# Reading a nanobody interface on a HalOD1 domain

The target is a HalOD1 output domain-containing protein, and the sequence used here may be just one domain of it.

Target sequence: MCTQSHAAGDETGYDPTTGTYHATFEPTAPDDSVVVAIVTAVATATNRSVTALEPLYWTVDAESLAVLLASSPTDPIEVAFTYEDCRVTVSSHGTVVVDPSE

The binder is a 123-residue nanobody, numbered sequentially along its chain rather than by an antibody scheme.

Starting nanobody: QVQLQESGGGLVQAGGSLRLSCTASGRTRFIFTMGWFRQAPGKEREFVATVLWHFGETDYADSVKGRFTISRDNAKNTVYLQMNSLKPEDTAVYYCAADRGFRLSRGGDYDYWGQGTQVTVSS

Folding the sequences together gives this model.
Amino acid sequence: MCTQSHAAGDETGYDPTTGTYHATFEPTAPDDSVVVAIVTAVATATNRSVTALEPLYWTVDAESLAVLLASSPTDPIEVAFTYEDCRVTVSSHGTVVVDPSE
Amino acid sequence: QVQLQESGGGLVQAGGSLRLSCTASGRTRFIFTMGWFRQAPGKEREFVATVLWHFGETDYADSVKGRFTISRDNAKNTVYLQMNSLKPEDTAVYYCAADRGFRLSRGGDYDYWGQGTQVTVSS
């Protein structure tokens, strides 16, 4: 089993300066990569498996989120919401920031 | 809004093999778990196998472990169940299921279900 530390794309990183977890996704297509990025970052931030989290679609319309983030590549859009008691911020630049302290 | 279509069922002699397919159509982009359940006449529906989209993690019921293999083809939105060394007790209607979350749920609370395909294993 490969570790995630050397994989391209969806690896979740921790920033000790801010206490936040960071992931990336490909924002140019309205696909499911944003959901994978959010769910894995929150799972990491909470030290839980992805199967222990409630489905993201209970919190946000994932398809609409993906479409919105893909629609404006030249002007940044950020969407923020609370999911699994974490503050999640997702950008049209392909970033996910998870703040478990809210 | 998601339709699941099973195929590949039929009659087979004990010791034989079958491969089931389940193709998802409709709004499938946000399906993250697919799996198989089965129900024999007069019995409760039981878990057979599941696979997580993107992560590739699988789980199997003890009764089929080592004989059945679940696999997926993301490009075709299709999951397969390769069933080897079939036994008469594998006789059942096999149902494909799909979920909008990342679940290894054995309890059958998946969001979407197919209509089932009959597998009959003769002794």

The target's site combines helical residues (Val35, Val36, Val39, Thr40, Val50, Thr51, Tyr57, Ala62, Glu63 and Ala66) with loop residues (Pro30, Asp31, Asp32 and Pro55). The nanobody meets it with all three binding loops, CDR1, CDR2 and CDR3.

All structures and binding effects here are model predictions, so experiments could show something different. Every change is to the nanobody, and each variant is compared with the parent sequence, the best design up to that point.

## CDR1 and CDR3 around the site

Q: What does Arg27His/Phe30His/Arg103Gln do?

A: This variant is predicted to bind much more weakly, and the model finds no reliable placement for it. In the parent, CDR1's Phe30 lies against target Asp31, Asp32, Val35, Ala62 and Glu63, while both arginines only graze the target. Losing the phenyl ring is a plausible cause, though the changes cannot be separated.

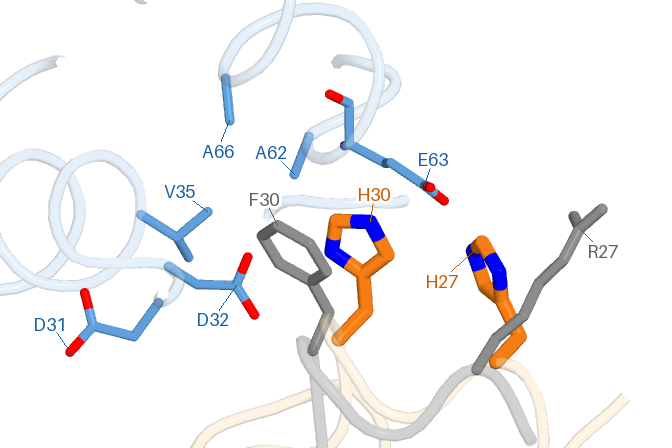
Phe30His and Arg27His near target Asp31, Asp32, Val35, Ala62 and Glu63, with old side chains gray, new ones orange and target residues blue. These views use one predicted model apiece and draw its polar contacts as dashes; some don't hold up in repeat predictions, and the text doesn't count them.

Q: How does Phe30Pro/Phe102Trp/Leu104Ala fare?

A: It is expected to be a far weaker binder. Besides Phe30, it replaces two CDR3 contacts: Phe102 on target Val39 and Val50, and Leu104 on target Thr51. Proline restricts the backbone and tryptophan needs extra room, but without a dependable model of the complex, neither can be singled out.

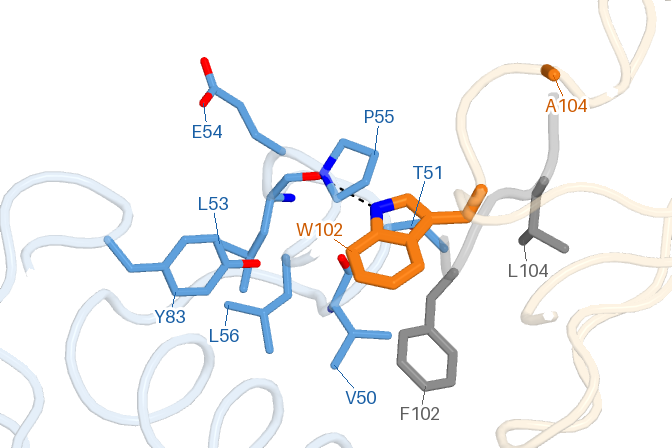
Phe102Trp and Leu104Ala beside target Val50, Thr51 and Pro55.

Q: What about Leu104Asp alone?

A: The variant is predicted to bind about as tightly as the parent, which stays in place. Aspartate rests on target Thr51 as leucine does, and the binder's Phe102 now reaches that threonine too. Position 104 apparently need not be hydrophobic.

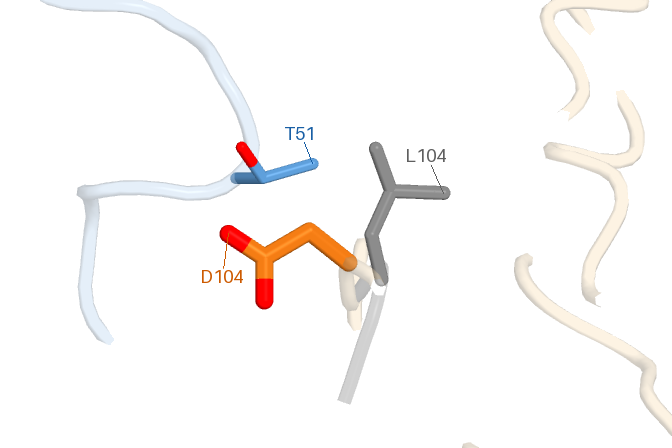
Leu104Asp next to target Thr51.

Q: What follows from Arg29Gly/Leu52Ile/Leu104Glu?

A: Predicted binding is essentially unchanged, and the changes are not kept. The binder's Ile52 and Glu104 both maintain contact with target Thr51. Gly29 gives up arginine's hydrogen bond to the target's Pro30 backbone and its packing on Asp31, merely brushing Asp32, which suggests those contacts are dispensable.

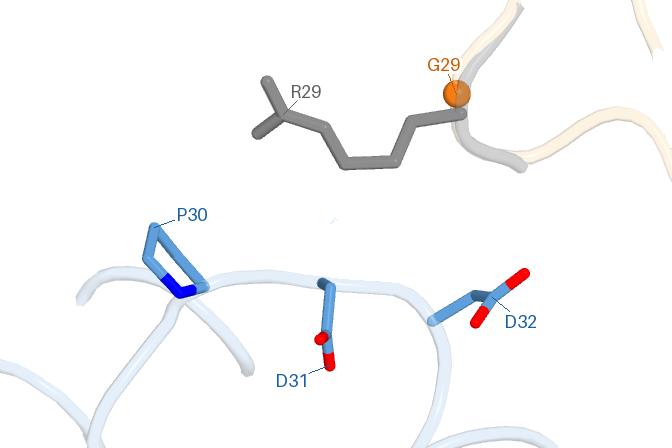
Arg29Gly beside target Pro30, Asp31 and Asp32.

Q: What is the effect of Phe30Asn/Gly101Arg/Asp111Ala?

A: A much weaker binder is expected, with no trustworthy docked structure. The variant removes the Phe30 ring, puts a long charged side chain where Gly101 skims target Pro55, and deletes the group through which Asp111 hydrogen-bonds to target Tyr57. Any of these could contribute.

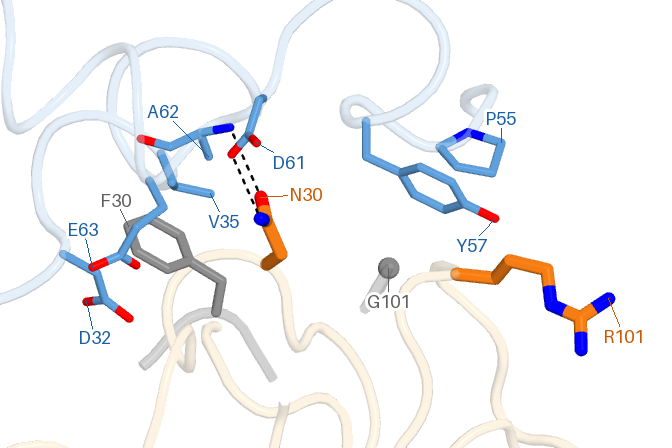
Phe30Asn and Gly101Arg with target Asp32, Val35, Pro55, Tyr57 and Glu63.

## The central helical surface and its rim

Q: What happens with Phe55Ala in CDR2?

A: The nanobody is predicted to bind far more weakly. Phe55 covers target Val36, Thr40 and Val50, whereas alanine makes no lasting contact. The binder's Phe102 picks up target Val36, but its His54 loses a hydrogen bond to target Asp32 and its Phe30 leaves target Asp31. A substantial side chain at 55 seems both to cover this largely nonpolar patch and to steady neighboring contacts.

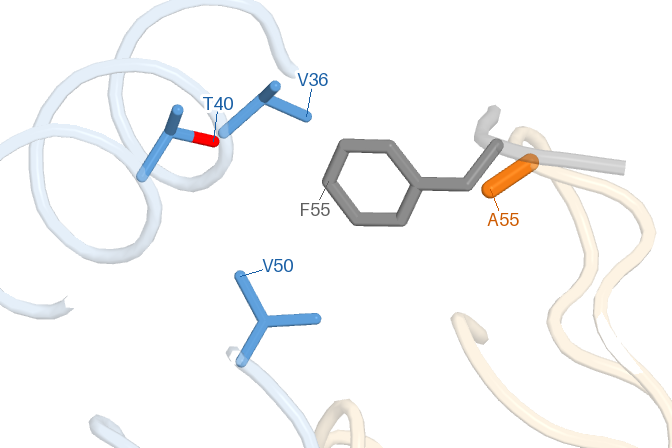
Phe55Ala over target Val36, Thr40 and Val50.

Q: How does Leu104Phe compare with the parent?

A: Expected binding is about the same, so leucine stays. The ring makes only glancing contact with target Thr51, where leucine sits snugly. Extra hydrophobic bulk appears to buy nothing here.

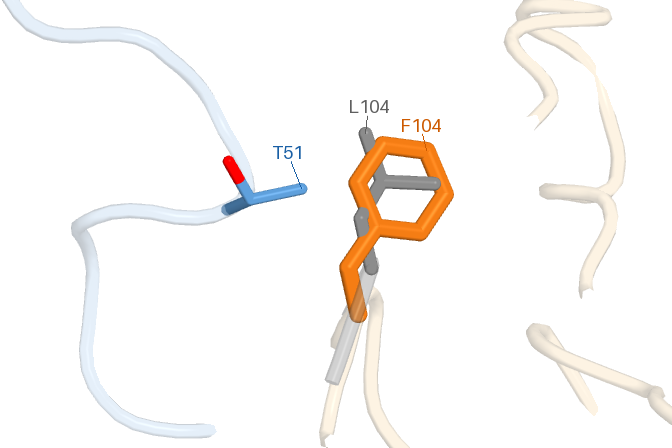
Leu104Phe alongside target Thr51.

Q: What does Phe30Ile/Phe32Met/Phe102Met do?

A: This variant is expected to be a weaker binder. Ile30 only grazes target Asp61 and Glu63, Met32 keeps target Val35 but not Asp32, and Met102 keeps target Val39 but not Val50.

The nanobody also shifts. Its Arg27 gains a salt bridge to target Asp61 and its Arg29 a backbone hydrogen bond to target Glu63, while its Leu104 and Asp111 lose target Thr51 and Tyr57, respectively. The new polar contacts apparently cannot replace the fit of the aromatic rings.

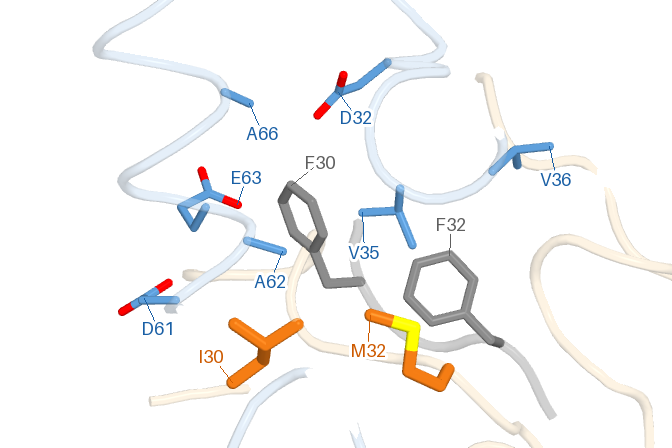
Phe30Ile and Phe32Met near target Asp32, Val35, Asp61 and Glu63.

Q: And Phe32Tyr/Gly101Tyr/Leu104Pro?

A: Much weaker binding is predicted, and no convincing complex emerges. The parent's Phe32 rests on target Asp32 and Val35, its Gly101 lies near target Pro55, and its Leu104 meets target Thr51. Crowding by either tyrosine, or a proline-distorted CDR3, could be responsible.

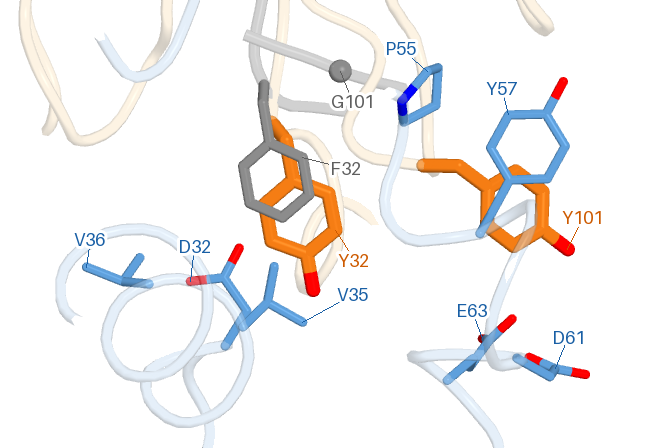
Phe32Tyr and Gly101Tyr with target Asp32, Val35, Pro55 and Tyr57.

Q: Where does Phe30Asn/Phe55Leu/Arg100Lys land?

A: It is predicted to bind more weakly. Asn30 has only faint contact with target Asp61, Ala62 and Glu63. Leu55 holds target Thr40 and Val50 but not Val36, and Lys100 lies against target Tyr57 without arginine's hydrogen bond. The binder's Phe32 and His54 also lose their hold on target Asp32. With losses in every loop, no single change can be blamed.

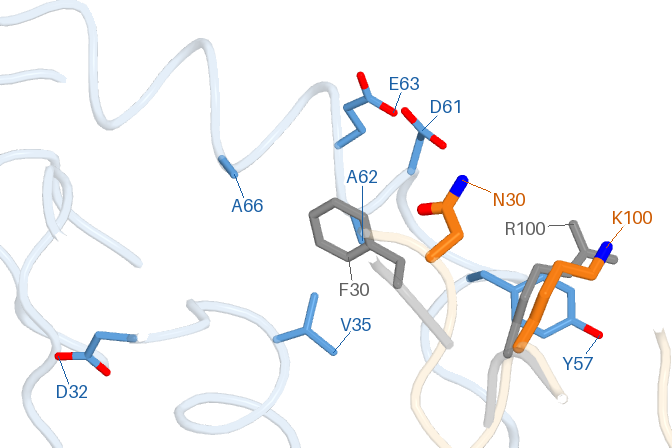
Phe30Asn and Arg100Lys near target Asp32, Val35, Tyr57, Ala62 and Glu63.

Q: What comes of Arg29Ser/Phe32Tyr/Arg103Ser?

A: The result is expected to be a much weaker binder, one the model cannot place with confidence. Arg29's contacts with target Pro30 and Asp31 looked dispensable earlier, and Arg103 only skims target Thr51, Pro55 and Trp58. That casts suspicion on Tyr32 without isolating it.

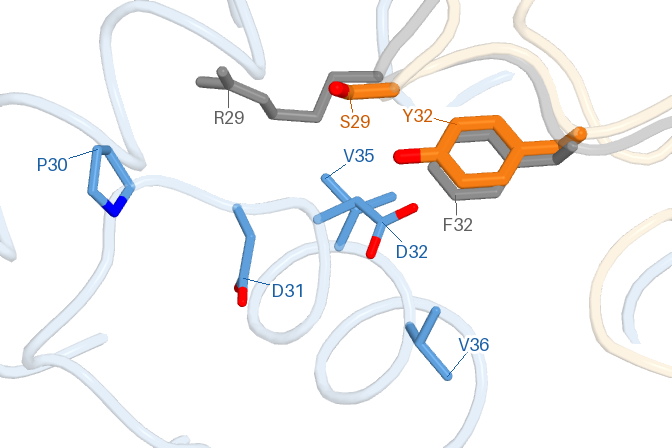
Phe32Tyr and Arg29Ser beside target Pro30, Asp31, Asp32 and Val35.

Q: How does Phe55Leu/Gly101Asp/Arg103Trp turn out?

A: This variant is predicted to bind far more weakly, again without a reliable structure. It shrinks the side chain over target Val36, Thr40 and Val50 while adding charge and bulk near target Pro55. Leu55 has already appeared in a docked variant, so the CDR3 changes may be the greater disturbance.

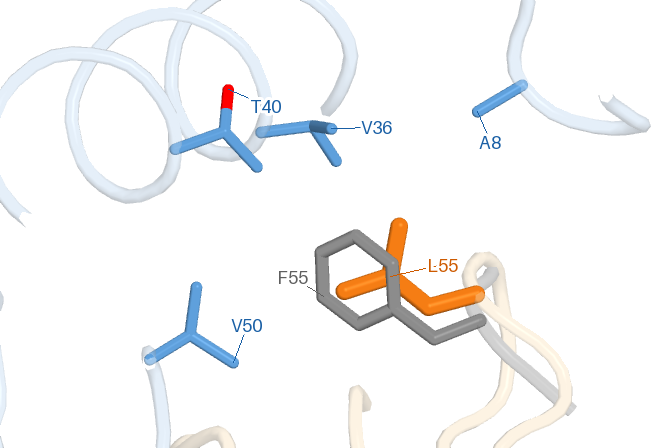
Phe55Leu over target Val36, Thr40 and Val50.

## CDR3 along target Thr51 and Pro55

Q: What does Trp53Leu/Arg103Thr/Leu104Asp do?

A: The variant is expected to be a stronger binder and becomes the parent sequence. Asp104 keeps the packing on target Thr51 and adds a hydrogen bond, a natural pairing of carboxylate and hydroxyl. Thr103 just brushes that threonine, and CDR2 position 53 has no persistent target contact before or after.

Leu104Asp alone made no appreciable difference, so the accompanying changes seem to matter, perhaps by letting the loop settle differently.

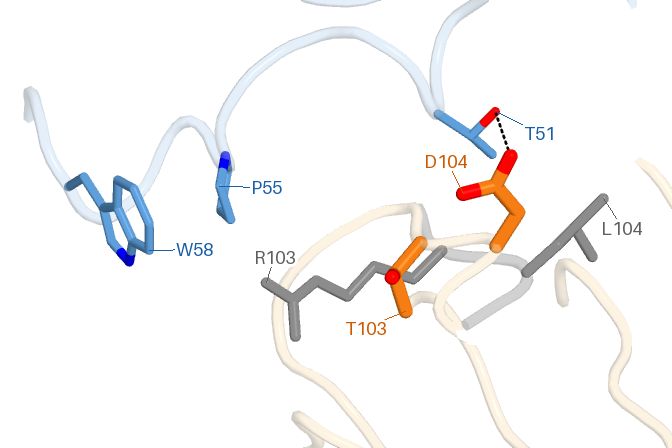
Leu104Asp and Arg103Thr near target Thr51, Pro55 and Trp58.

Q: What is the effect of Gly101Ser on this parent?

A: Tighter binding is predicted, and the change is carried forward. Glycine only skims target Pro55 and Tyr57, whereas serine sits against the proline ring. Its small side chain plausibly fills a gap and may also reduce loop flexibility.

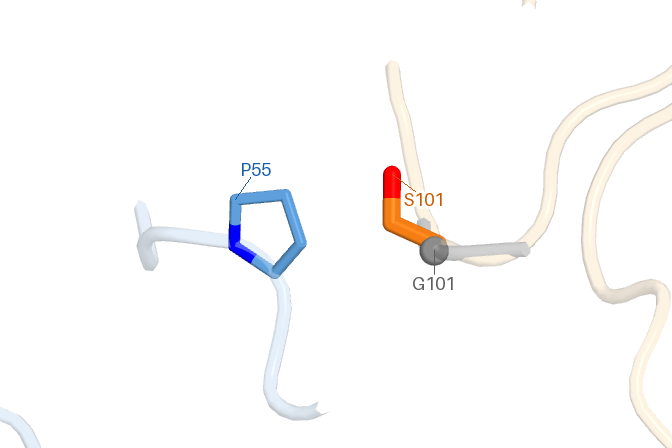
Gly101Ser next to target Pro55.

Q: What about Phe102Leu?

A: It is predicted to bind much more weakly. Leucine still touches target Val39 and Val50, but the binder's Asp104 loses its hydrogen bond to target Thr51. Meanwhile Ser101 gains target Tyr57, and Thr103 gains target Pro55 and a hydrogen bond to the target's Leu53 backbone.

The contacts alone do not explain so large a drop. The flat ring may fit the valines better and hold CDR3 in a more favorable arrangement.

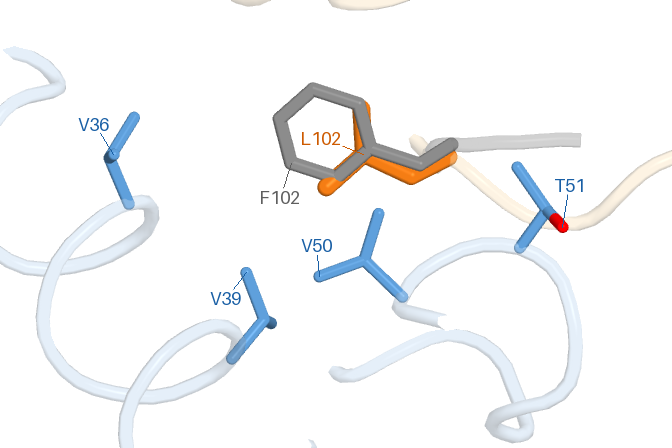
Phe102Leu among target Val36, Val39, Val50 and Thr51.

## CDR1 and CDR2 across the target's valines

Q: What does Phe32Tyr do by itself?

A: A weaker binder is expected. Tyrosine keeps target Val35 but loses Asp32, and the neighboring binder residue Phe30 comes off target Asp31. The added hydroxyl seems to disturb how CDR1 sits, consistent with both earlier variants that contain it.

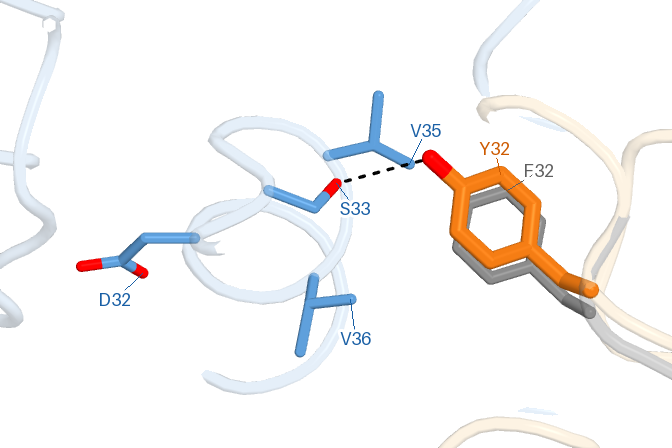
Phe32Tyr near target Asp32, Val35 and Val36.

Q: How does Phe55Trp/Thr103Val/Asp104Ser fare?

A: This variant is predicted to bind far more weakly. In this parent, Phe55 meets target Ala7, Val36 and Val50. Tryptophan trades Ala7 for Val39 and hydrogen-bonds to target Thr40. Val103 settles on target Pro55, and Phe102 extends to target Leu53, Glu54 and Pro55.

Ser104, however, loses the hydrogen bond to target Thr51 and hardly reaches it. That loss or a displaced CDR3 may matter, and the added contacts are no guarantee of a better fit.

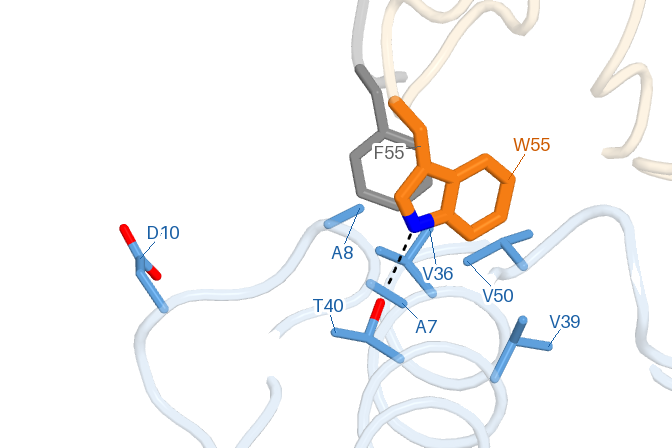
Phe55Trp with target Ala7, Val36, Val39, Thr40 and Val50.

Q: What happens with Phe30Tyr?

A: The nanobody is expected to be a weaker binder. Tyrosine retains target Ala62 and Glu63 but gives up Asp31, Asp32 and Val35. Being aromatic is apparently not enough, as the hydroxyl may keep the ring from lying across the whole patch.

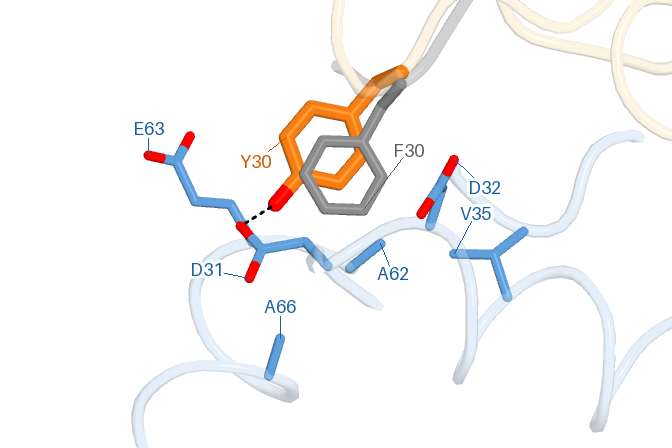
Phe30Tyr near target Asp31, Asp32, Val35, Ala62 and Glu63.

Q: What does Arg29Ser/Phe55Leu/Gly108Asp do?

A: It is predicted to bind more tightly and becomes the parent sequence. Leu55 covers target Thr40 and Val50 in place of phenylalanine's Ala7, Val36 and Val50. Ser29 gives up target Pro30 and Asp31 and only grazes Asp32, while CDR3 position 108 has no sustained target contact either way.

These contacts do not explain the gain, and no change can claim it alone. Still, Ser29 and Leu55 are evidently acceptable here, despite appearing in variants predicted to be weaker.

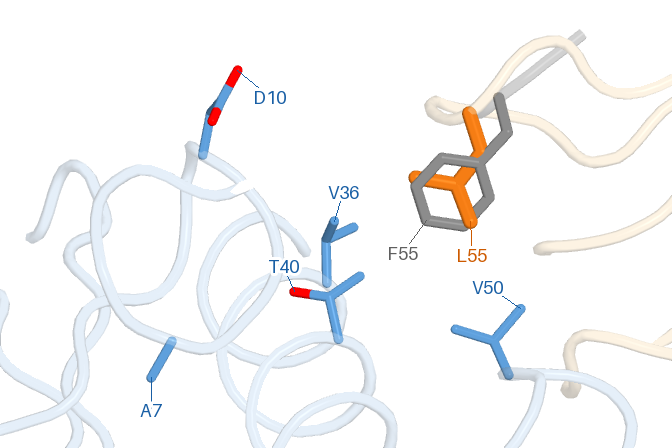
Phe55Leu with target Ala7, Val36, Thr40 and Val50.

## What this target asks of a binder

That last variant is the best overall, with a confidently modelled interface and much tighter predicted binding than the starting nanobody. It carries Arg29Ser/Trp53Leu/Phe55Leu/Gly101Ser/Arg103Thr/Leu104Asp/Gly108Asp.

Final nanobody: QVQLQESGGGLVQAGGSLRLSCTASGRTSFIFTMGWFRQAPGKEREFVATVLLHLGETDYADSVKGRFTISRDNAKNTVYLQMNSLKPEDTAVYYCAADRSFTDSRGDDYDYWGQGTQVTVSS

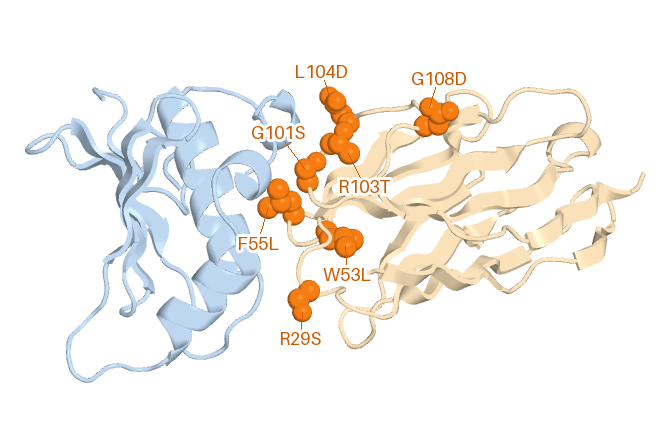
The whole final complex, with the target pale blue, the binder pale orange and side chains that differ from the start shown as orange spheres.

The predictions favor phenylalanine at binder positions 30, 32 and 102. The first two cover the target around Asp32 and Val35, and the third lies on target Val39 and Val50. Binder position 55 needs a sizable hydrophobic side chain near target Thr40 and Val50, with leucine sufficient in the best design.

Around this core, the predictions favor a small serine at 101 against target Pro55 and, in the company of Leu53 and Thr103, an aspartate at 104 that hydrogen-bonds to target Thr51. The best design also pairs its Arg27 with target Glu63, His54 with target Asp32 and Val36, Leu52 with target Thr51, and Arg100 with target Tyr57, though none of these is tested alone. Binder position 29 appears forgiving.

The predictions argue against tyrosine at 30 or 32, leucine at 102 and alanine at 55. Large or charged residues at 101 also look risky, although they appear only in combinations. Overall, the modelled interface favors keeping the phenylalanine core intact and making small adjustments around it.